User: How does this antibody Fv sit on the ribonuclease VapC from Actinomycetes?

Target: MRLHDVNVLIYAHRPESQGHEAYRQLIADDISSEQSYAVSDVVINGFLRIATDRRIYRTPTPLSLALAFAEQMRHQPTAVTVAPGPRHWSIVTRLCHEIGATGRDFPDVFLAALAIEHGCEFVTADKGFKRFRGLKVAEV

Starting design: VH: QVQLQQSGAELARPGASVKLSCKASGYTFTEYSIQWLKQRPGQGLEWIGAINPEDGSTKFTQKFKDKATLTADKSSTTAYMQLSSLASEDSAVYYCARRTKRRARIDYWGQGTTLTVSS VL: QAVVTQESALTTSPGETVTLTCRSSTGIVGNLHVINWVQEKPDHLFTGLIGGTSNRFPGVPARFSGSLIGDKAALIITGAQTEDEAIYFCALIQAYSAVFGGGTKLTVL

In silico complex, binder last:
Amino acid sequence: MRLHDVNVLIYAHRPESQGHEAYRQLIADDISSEQSYAVSDVVINGFLRIATDRRIYRTPTPLSLALAFAEQMRHQPTAVTVAPGPRHWSIVTRLCHEIGATGRDFPDVFLAALAIEHGCEFVTADKGFKRFRGLKVAEV
Amino acid sequence: QVQLQQSGAELARPGASVKLSCKASGYTFTEYSIQWLKQRPGQGLEWIGAINPEDGSTKFTQKFKDKATLTADKSSTTAYMQLSSLASEDSAVYYCARRTKRRARIDYWGQGTTLTVSS
Amino acid sequence: QAVVTQESALTTSPGETVTLTCRSSTGIVGNLHVINWVQEKPDHLFTGLIGGTSNRFPGVPARFSGSLIGDKAALIITGAQTEDEAIYFCALIQAYSAVFGGGTKLTVL
């Protein structure tokens, strides 16, 4: 079961993104698959924040289109919502100690721990996720 | 040399049942789902249902869920579709096709089985 | 239930480029549709051409390509040949099923 990082959703959504077609195809295939994929509200929230941010984009995604993309990700028959469970905090703590986590690392640690807890393969454009022991990182 | 070989033409009377077969070869049978489709003369393709040969799970369009039964035999690498309570509107060509499970690719098709339902 | 719409018929000549289109009644939201293209030749001979909107299946001639154009999927035949005379179906992929269009009859004269 695959869990997609915020950057993957952004690159699949914004046509000007480098590698856009590959990311679009990956997301389109995963959400139309007979196999389940994971959805995290934290990732969806991060997508909405970035896609609509005037400081990031000269022409940000209009709110209605950003919400429509988010709904398409969230409401497929094979979508499985994942959230921090009983083991999430202990995994966060382990990863923090192993990498010497500071400030900007914590959002990444949170997502890595979420994927590990639920047995997900993590799909990201950020090669820095390979540093997390026990995380299966997908190639794109 | 992926191949889906379907059973021969069937002639049936109204109210009867028929069992169509689809023999798969040239690939690992349990790694792909088998899709079933209907084509009436002068009409397009209508999706009936699918079976996952690995666990036998099935899905159907609502129209066909009480008409069709799908099974698969791993040892013979053969999928089956049984059509029940046959009527004239069931006269059609029926196809099996292979679909990849993760990236839905419908790549190889059987040659079709013609079913004629006549009184 | 989605309805998939295709041109009923198109005519081209050998060597010309022809574009077949496929539109979903539910429209495009974020361009996340997946389309397959299938060729039907006489005597119900079905051959898969394109999966994943743009990926040619093994053995399919390079003159066949697939893409998205606006809110439609397209099958493009670059340099049509007489043997390309066939009916072409698009399929909108759904998680457990597929919705097929009515097919486009391509005539090559």

Reply: All structures and outcomes here are computed, not measured. With each chain numbered sequentially, heavy-chain CDR-H3 lies along target Asp29 to Glu34, forming salt bridges. Light-chain Leu32 rests on a largely hydrophobic patch of target Ile27, Ala28, Ile31, Phe69 and Gln72, while light-chain Ala95 and Tyr96 meet target Pro77.

User: What does heavy-chain p.Arg103Lys do? The arginine lies against target Asp29.

Reply: This mutant ranks higher and becomes the parent sequence. Lysine keeps the contact and the charge, and heavy-chain Arg99 gains a hydrogen bond to the target's Ser32 backbone. The slimmer side chain may let the loop settle.

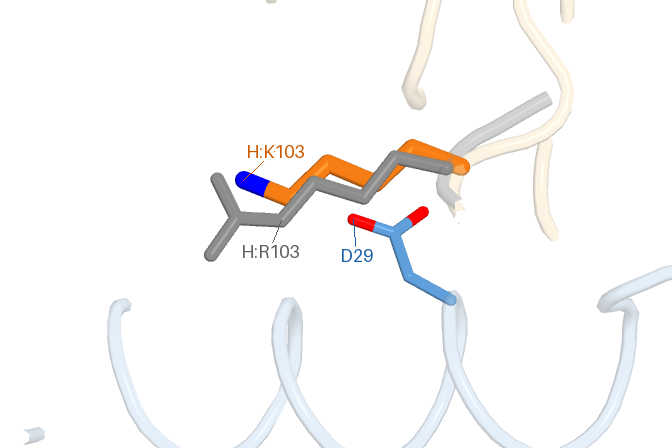
Heavy-chain p.Arg103Lys beside target Asp29, with the old side chain gray, the new orange and the target blue. The close-ups each come from a single predicted structure, whose polar contacts are dashed; the text goes by what most predictions agree on, which may be fewer bonds.

User: And heavy-chain p.Arg105Thr, at a salt bridge to target Asp29?

Reply: The swap is predicted to be neutral, so Arg105 stays. Threonine makes no lasting contact, while heavy-chain Ala104 and light-chain Ala95 settle against target Ser32. The bridge seems dispensable, or those contacts offset its loss.

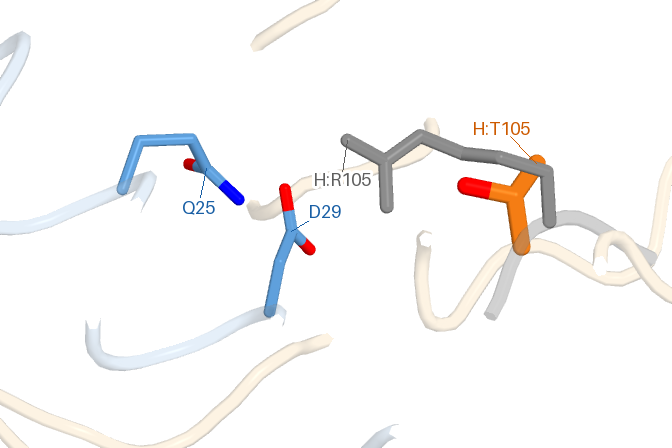
Heavy-chain p.Arg105Thr with target Gln25 and Asp29.

User: Light-chain Leu32 touches target Ile27, Ile31, Phe69 and Gln72. What about p.Leu32Glu?

Reply: It is predicted to impair binding. Glutamate loses Ile27, and new light-chain hydrogen bonds elsewhere do not compensate. A charge probably suits this greasy patch poorly.

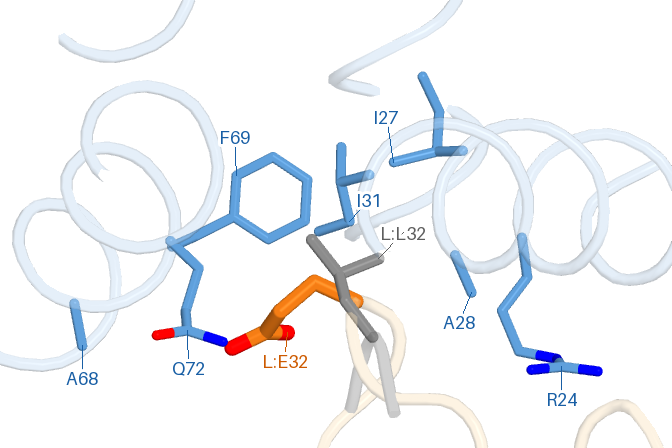
Light-chain p.Leu32Glu among target Ile27, Ile31, Phe69 and Gln72.

User: How about heavy-chain p.Lys103Gly + p.Arg105Phe? Both original residues contact target Asp29.

Reply: The mutant ranks far lower and has no reliable docking position. Removing both positive charges beside the aspartate may be responsible, though glycine could also loosen the loop.

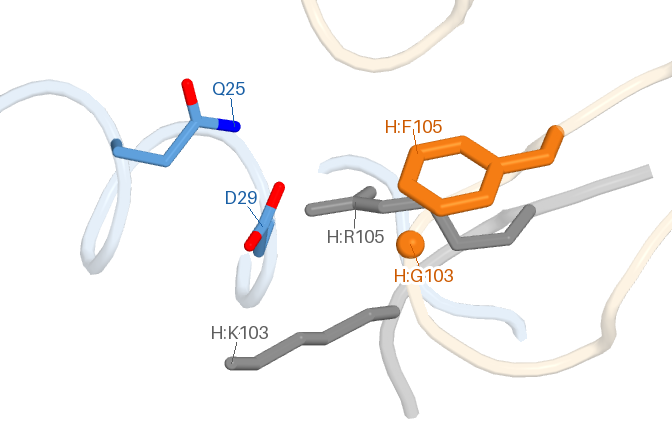
Heavy-chain p.Lys103Gly + p.Arg105Phe with target Gln25 and Asp29.

User: Take heavy-chain p.Ala104Pro + light-chain p.Gly30Ser. The alanine grazes target Ser32, and the glycine has no regular partner.

Reply: Together they are predicted to improve binding, and both enter the parent sequence. Proline nestles against target Asp29 and Ser32, and the new serine brushes target Gln72. Proline may brace the loop, but neither swap can take sole credit.

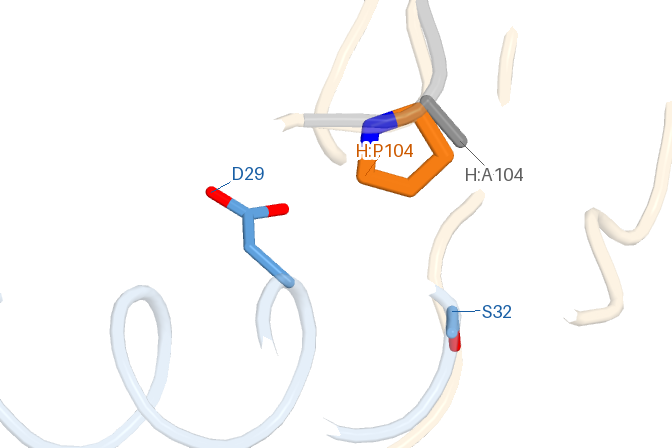
Heavy-chain p.Ala104Pro with target Asp29 and Ser32.

User: What happens with heavy-chain p.Lys103Tyr + p.Pro104Lys? Both positions rest on target Asp29, the proline also on Ser32.

Reply: This pair is predicted to be strongly deleterious, and the model cannot place the antibody with confidence. Losing both the charge at 103 and the compact ring at 104 plausibly disrupts the fit.

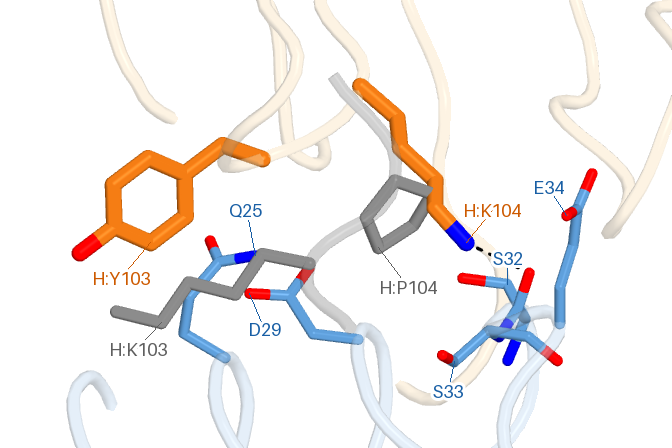
Heavy-chain p.Lys103Tyr + p.Pro104Lys near target Asp29, Ser32 and Glu34.

User: And light-chain p.Leu32Trp + p.Ala95Thr? Leucine covers the hydrophobic patch, and alanine touches target Pro77.

Reply: The mutant is far inferior by the score, with no trustworthy binding arrangement. Both residues grow, so crowding is plausible at either site.

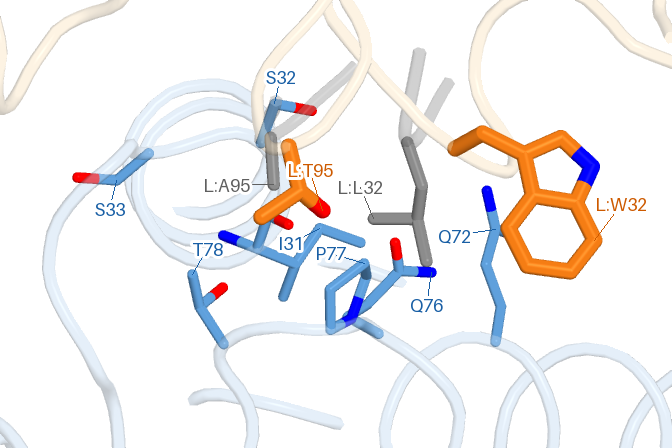
Light-chain p.Leu32Trp + p.Ala95Thr, overlaid on the parent sequence's pose, near target Ile31, Gln72 and Pro77.

User: What of light-chain p.Leu32Val + p.Asn55Lys, changing that leucine and an asparagine hydrogen-bonded to target Gln25?

Reply: They are predicted to diminish binding. Valine keeps target Phe69 and Gln72 but misses Ile27 and Ile31, presumably being too short. Lysine only skims Gln25, so either loss could matter.

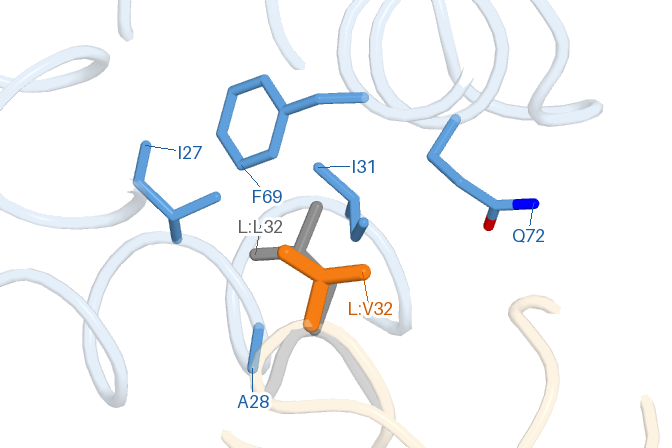
Light-chain p.Leu32Val among target Ile27, Ile31, Phe69 and Gln72.

User: Consider heavy-chain p.Thr100Pro + light-chain p.Tyr96Leu. Threonine has no stable contact, while tyrosine lies against target Glu34, Pro77 and Thr78.

Reply: This mutant is superior by the score and becomes the parent sequence. Leucine keeps Pro77 and Thr78, and the new proline lightly touches Glu34. Light-chain Ala95 gains target Ser32 and Thr78, and light-chain Leu32 gains Ala28, although a few contacts go, including heavy-chain Arg102's backbone bond to target Ser33. A smaller side chain, a stiffer loop or both may improve the seating.

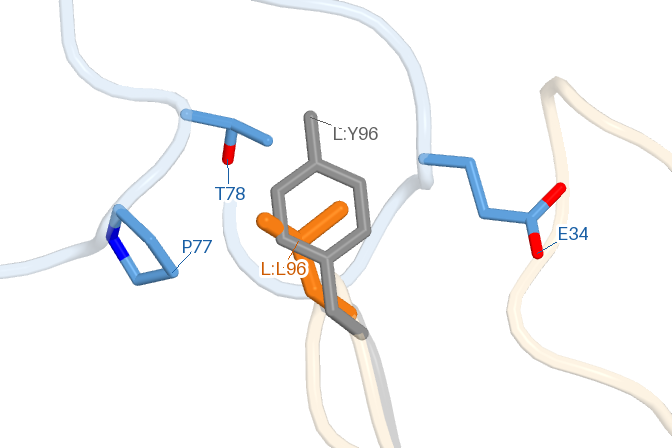
Light-chain p.Tyr96Leu with target Glu34, Pro77 and Thr78.

User: Heavy-chain Arg99 forms a salt bridge with target Glu34 and bonds to the Ser32 backbone. How does p.Arg99Glu fare?

Reply: It ranks much lower. Glutamate holds neither partner, and heavy-chain Lys101 loses its backbone bonds to target Ser33 and Glu34. Arginine apparently anchors this stretch, and an acid may also repel Glu34.

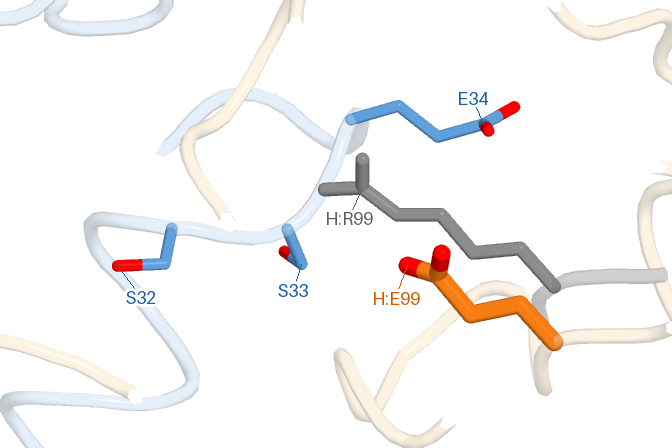
Heavy-chain p.Arg99Glu with target Ser32, Ser33 and Glu34.

User: What about heavy-chain p.Pro104Gly + p.Arg105Glu? Proline sits on target Asp29 and Ser32, and arginine pairs with Asp29.

Reply: Binding is predicted to diminish sharply. Glycine trades proline's packing for a backbone hydrogen bond to Ser32, and glutamate puts a negative charge near Asp29. Since threonine is tolerated at 105, repulsion or added flexibility is a likelier cause than the missing bridge alone.

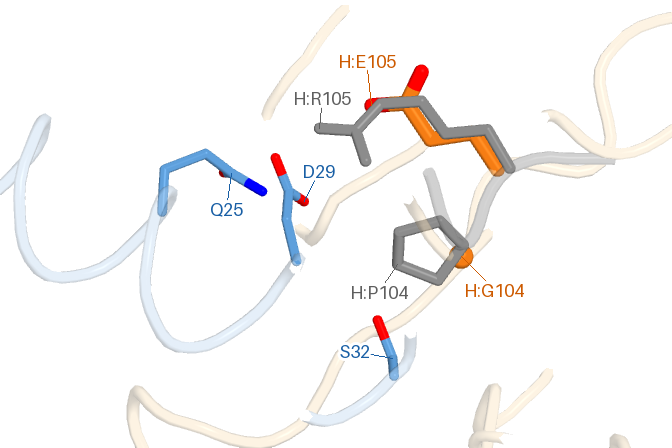
Heavy-chain p.Pro104Gly + p.Arg105Glu with target Gln25, Asp29 and Ser32.

User: And light-chain p.Asn31Asp + p.Val34Gly? Asparagine lies against target Arg24 with a backbone hydrogen bond, and valine touches target Ala28.

Reply: The combination is predicted to be deleterious. Aspartate gains a salt bridge to Arg24, but the backbone bond goes and glycine loses Ala28. Light-chain Leu32 also leaves target Ile27 and Phe69, and light-chain Ser30 loses a hydrogen bond to target Gln72. The looser packing probably outweighs the new bridge.

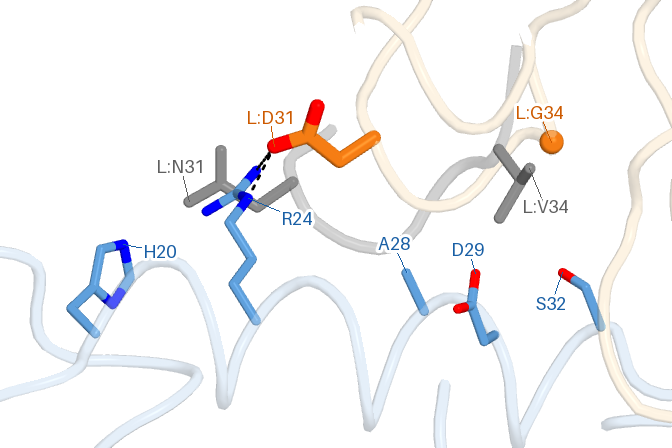
Light-chain p.Asn31Asp + p.Val34Gly near target Arg24 and Ala28.

User: Heavy-chain Lys103 and Arg105 now both form salt bridges with target Asp29. What does p.Lys103Arg + p.Arg105Trp give?

Reply: The mutant is inferior by the score. Arg103 keeps its bridge, tryptophan finds no lasting partner, and light-chain Ser30 loses target Gln72. Reversing the earlier lysine swap may contribute, as may tryptophan's bulk.

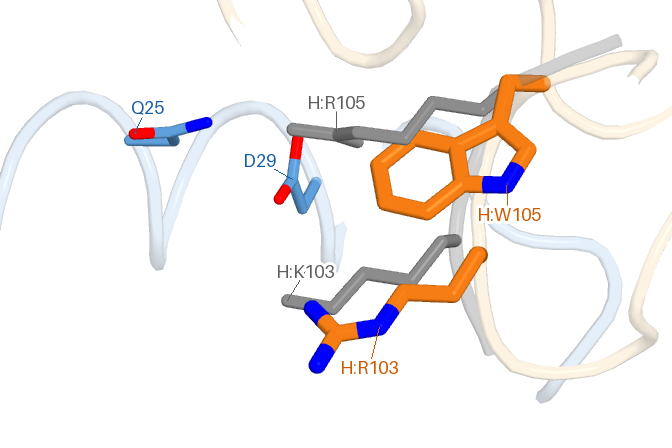
Heavy-chain p.Lys103Arg + p.Arg105Trp with target Gln25 and Asp29.

User: How about heavy-chain p.Arg99Thr, replacing the arginine that holds target Ser32 and Glu34?

Reply: It is predicted to impair binding severely. Threonine reaches neither, and heavy-chain Lys101 loses its backbone bond to target Ser33. Since an uncharged residue also fares badly, losing arginine's reach and charge seems costly even without repulsion.

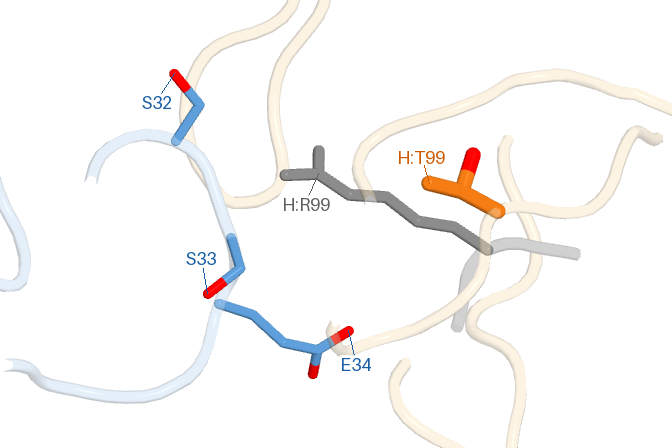
Heavy-chain p.Arg99Thr with target Ser32, Ser33 and Glu34.

User: Which design comes out best, and what does this target want?

Reply: The best carries heavy-chain p.Thr100Pro + p.Arg103Lys + p.Ala104Pro and light-chain p.Gly30Ser + p.Tyr96Leu. It ranks far higher than the start, with a confidently predicted interface.

Final design: VH: QVQLQQSGAELARPGASVKLSCKASGYTFTEYSIQWLKQRPGQGLEWIGAINPEDGSTKFTQKFKDKATLTADKSSTTAYMQLSSLASEDSAVYYCARRPKRKPRIDYWGQGTTLTVSS VL: QAVVTQESALTTSPGETVTLTCRSSTGIVSNLHVINWVQEKPDHLFTGLIGGTSNRFPGVPARFSGSLIGDKAALIITGAQTEDEAIYFCALIQALSAVFGGGTKLTVL

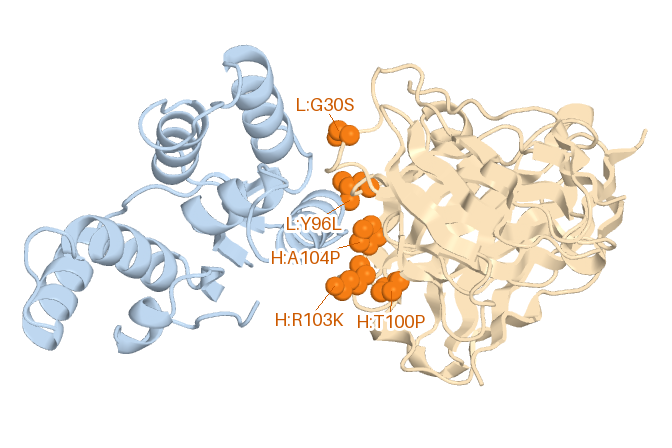
The final complex, with the target pale blue, the binder pale orange and changed side chains as orange spheres.

On the heavy chain, the predictions favor Arg99 facing target Glu34, supported by Lys101's backbone bonds, and lysine over arginine at 103 beside target Asp29. Prolines at 100 and 104 appear helpful, though each arrives with a second swap. Position 105 accepts arginine or threonine.

On the light chain, they favor Leu32 across the target's Ile27, Ile31 and Phe69 patch, with Val34 on target Ala28 and hydrogen bonds from Ser30, Asn31 and Asn55. Small Ala95 and aliphatic Leu96 suit target Pro77 and Thr78.

They argue against replacing heavy-chain Arg99 or charging light-chain position 32. On the less certain evidence of paired swaps, they also disfavor resizing that leucine, or placing glycine, aromatics or an acid beside target Asp29.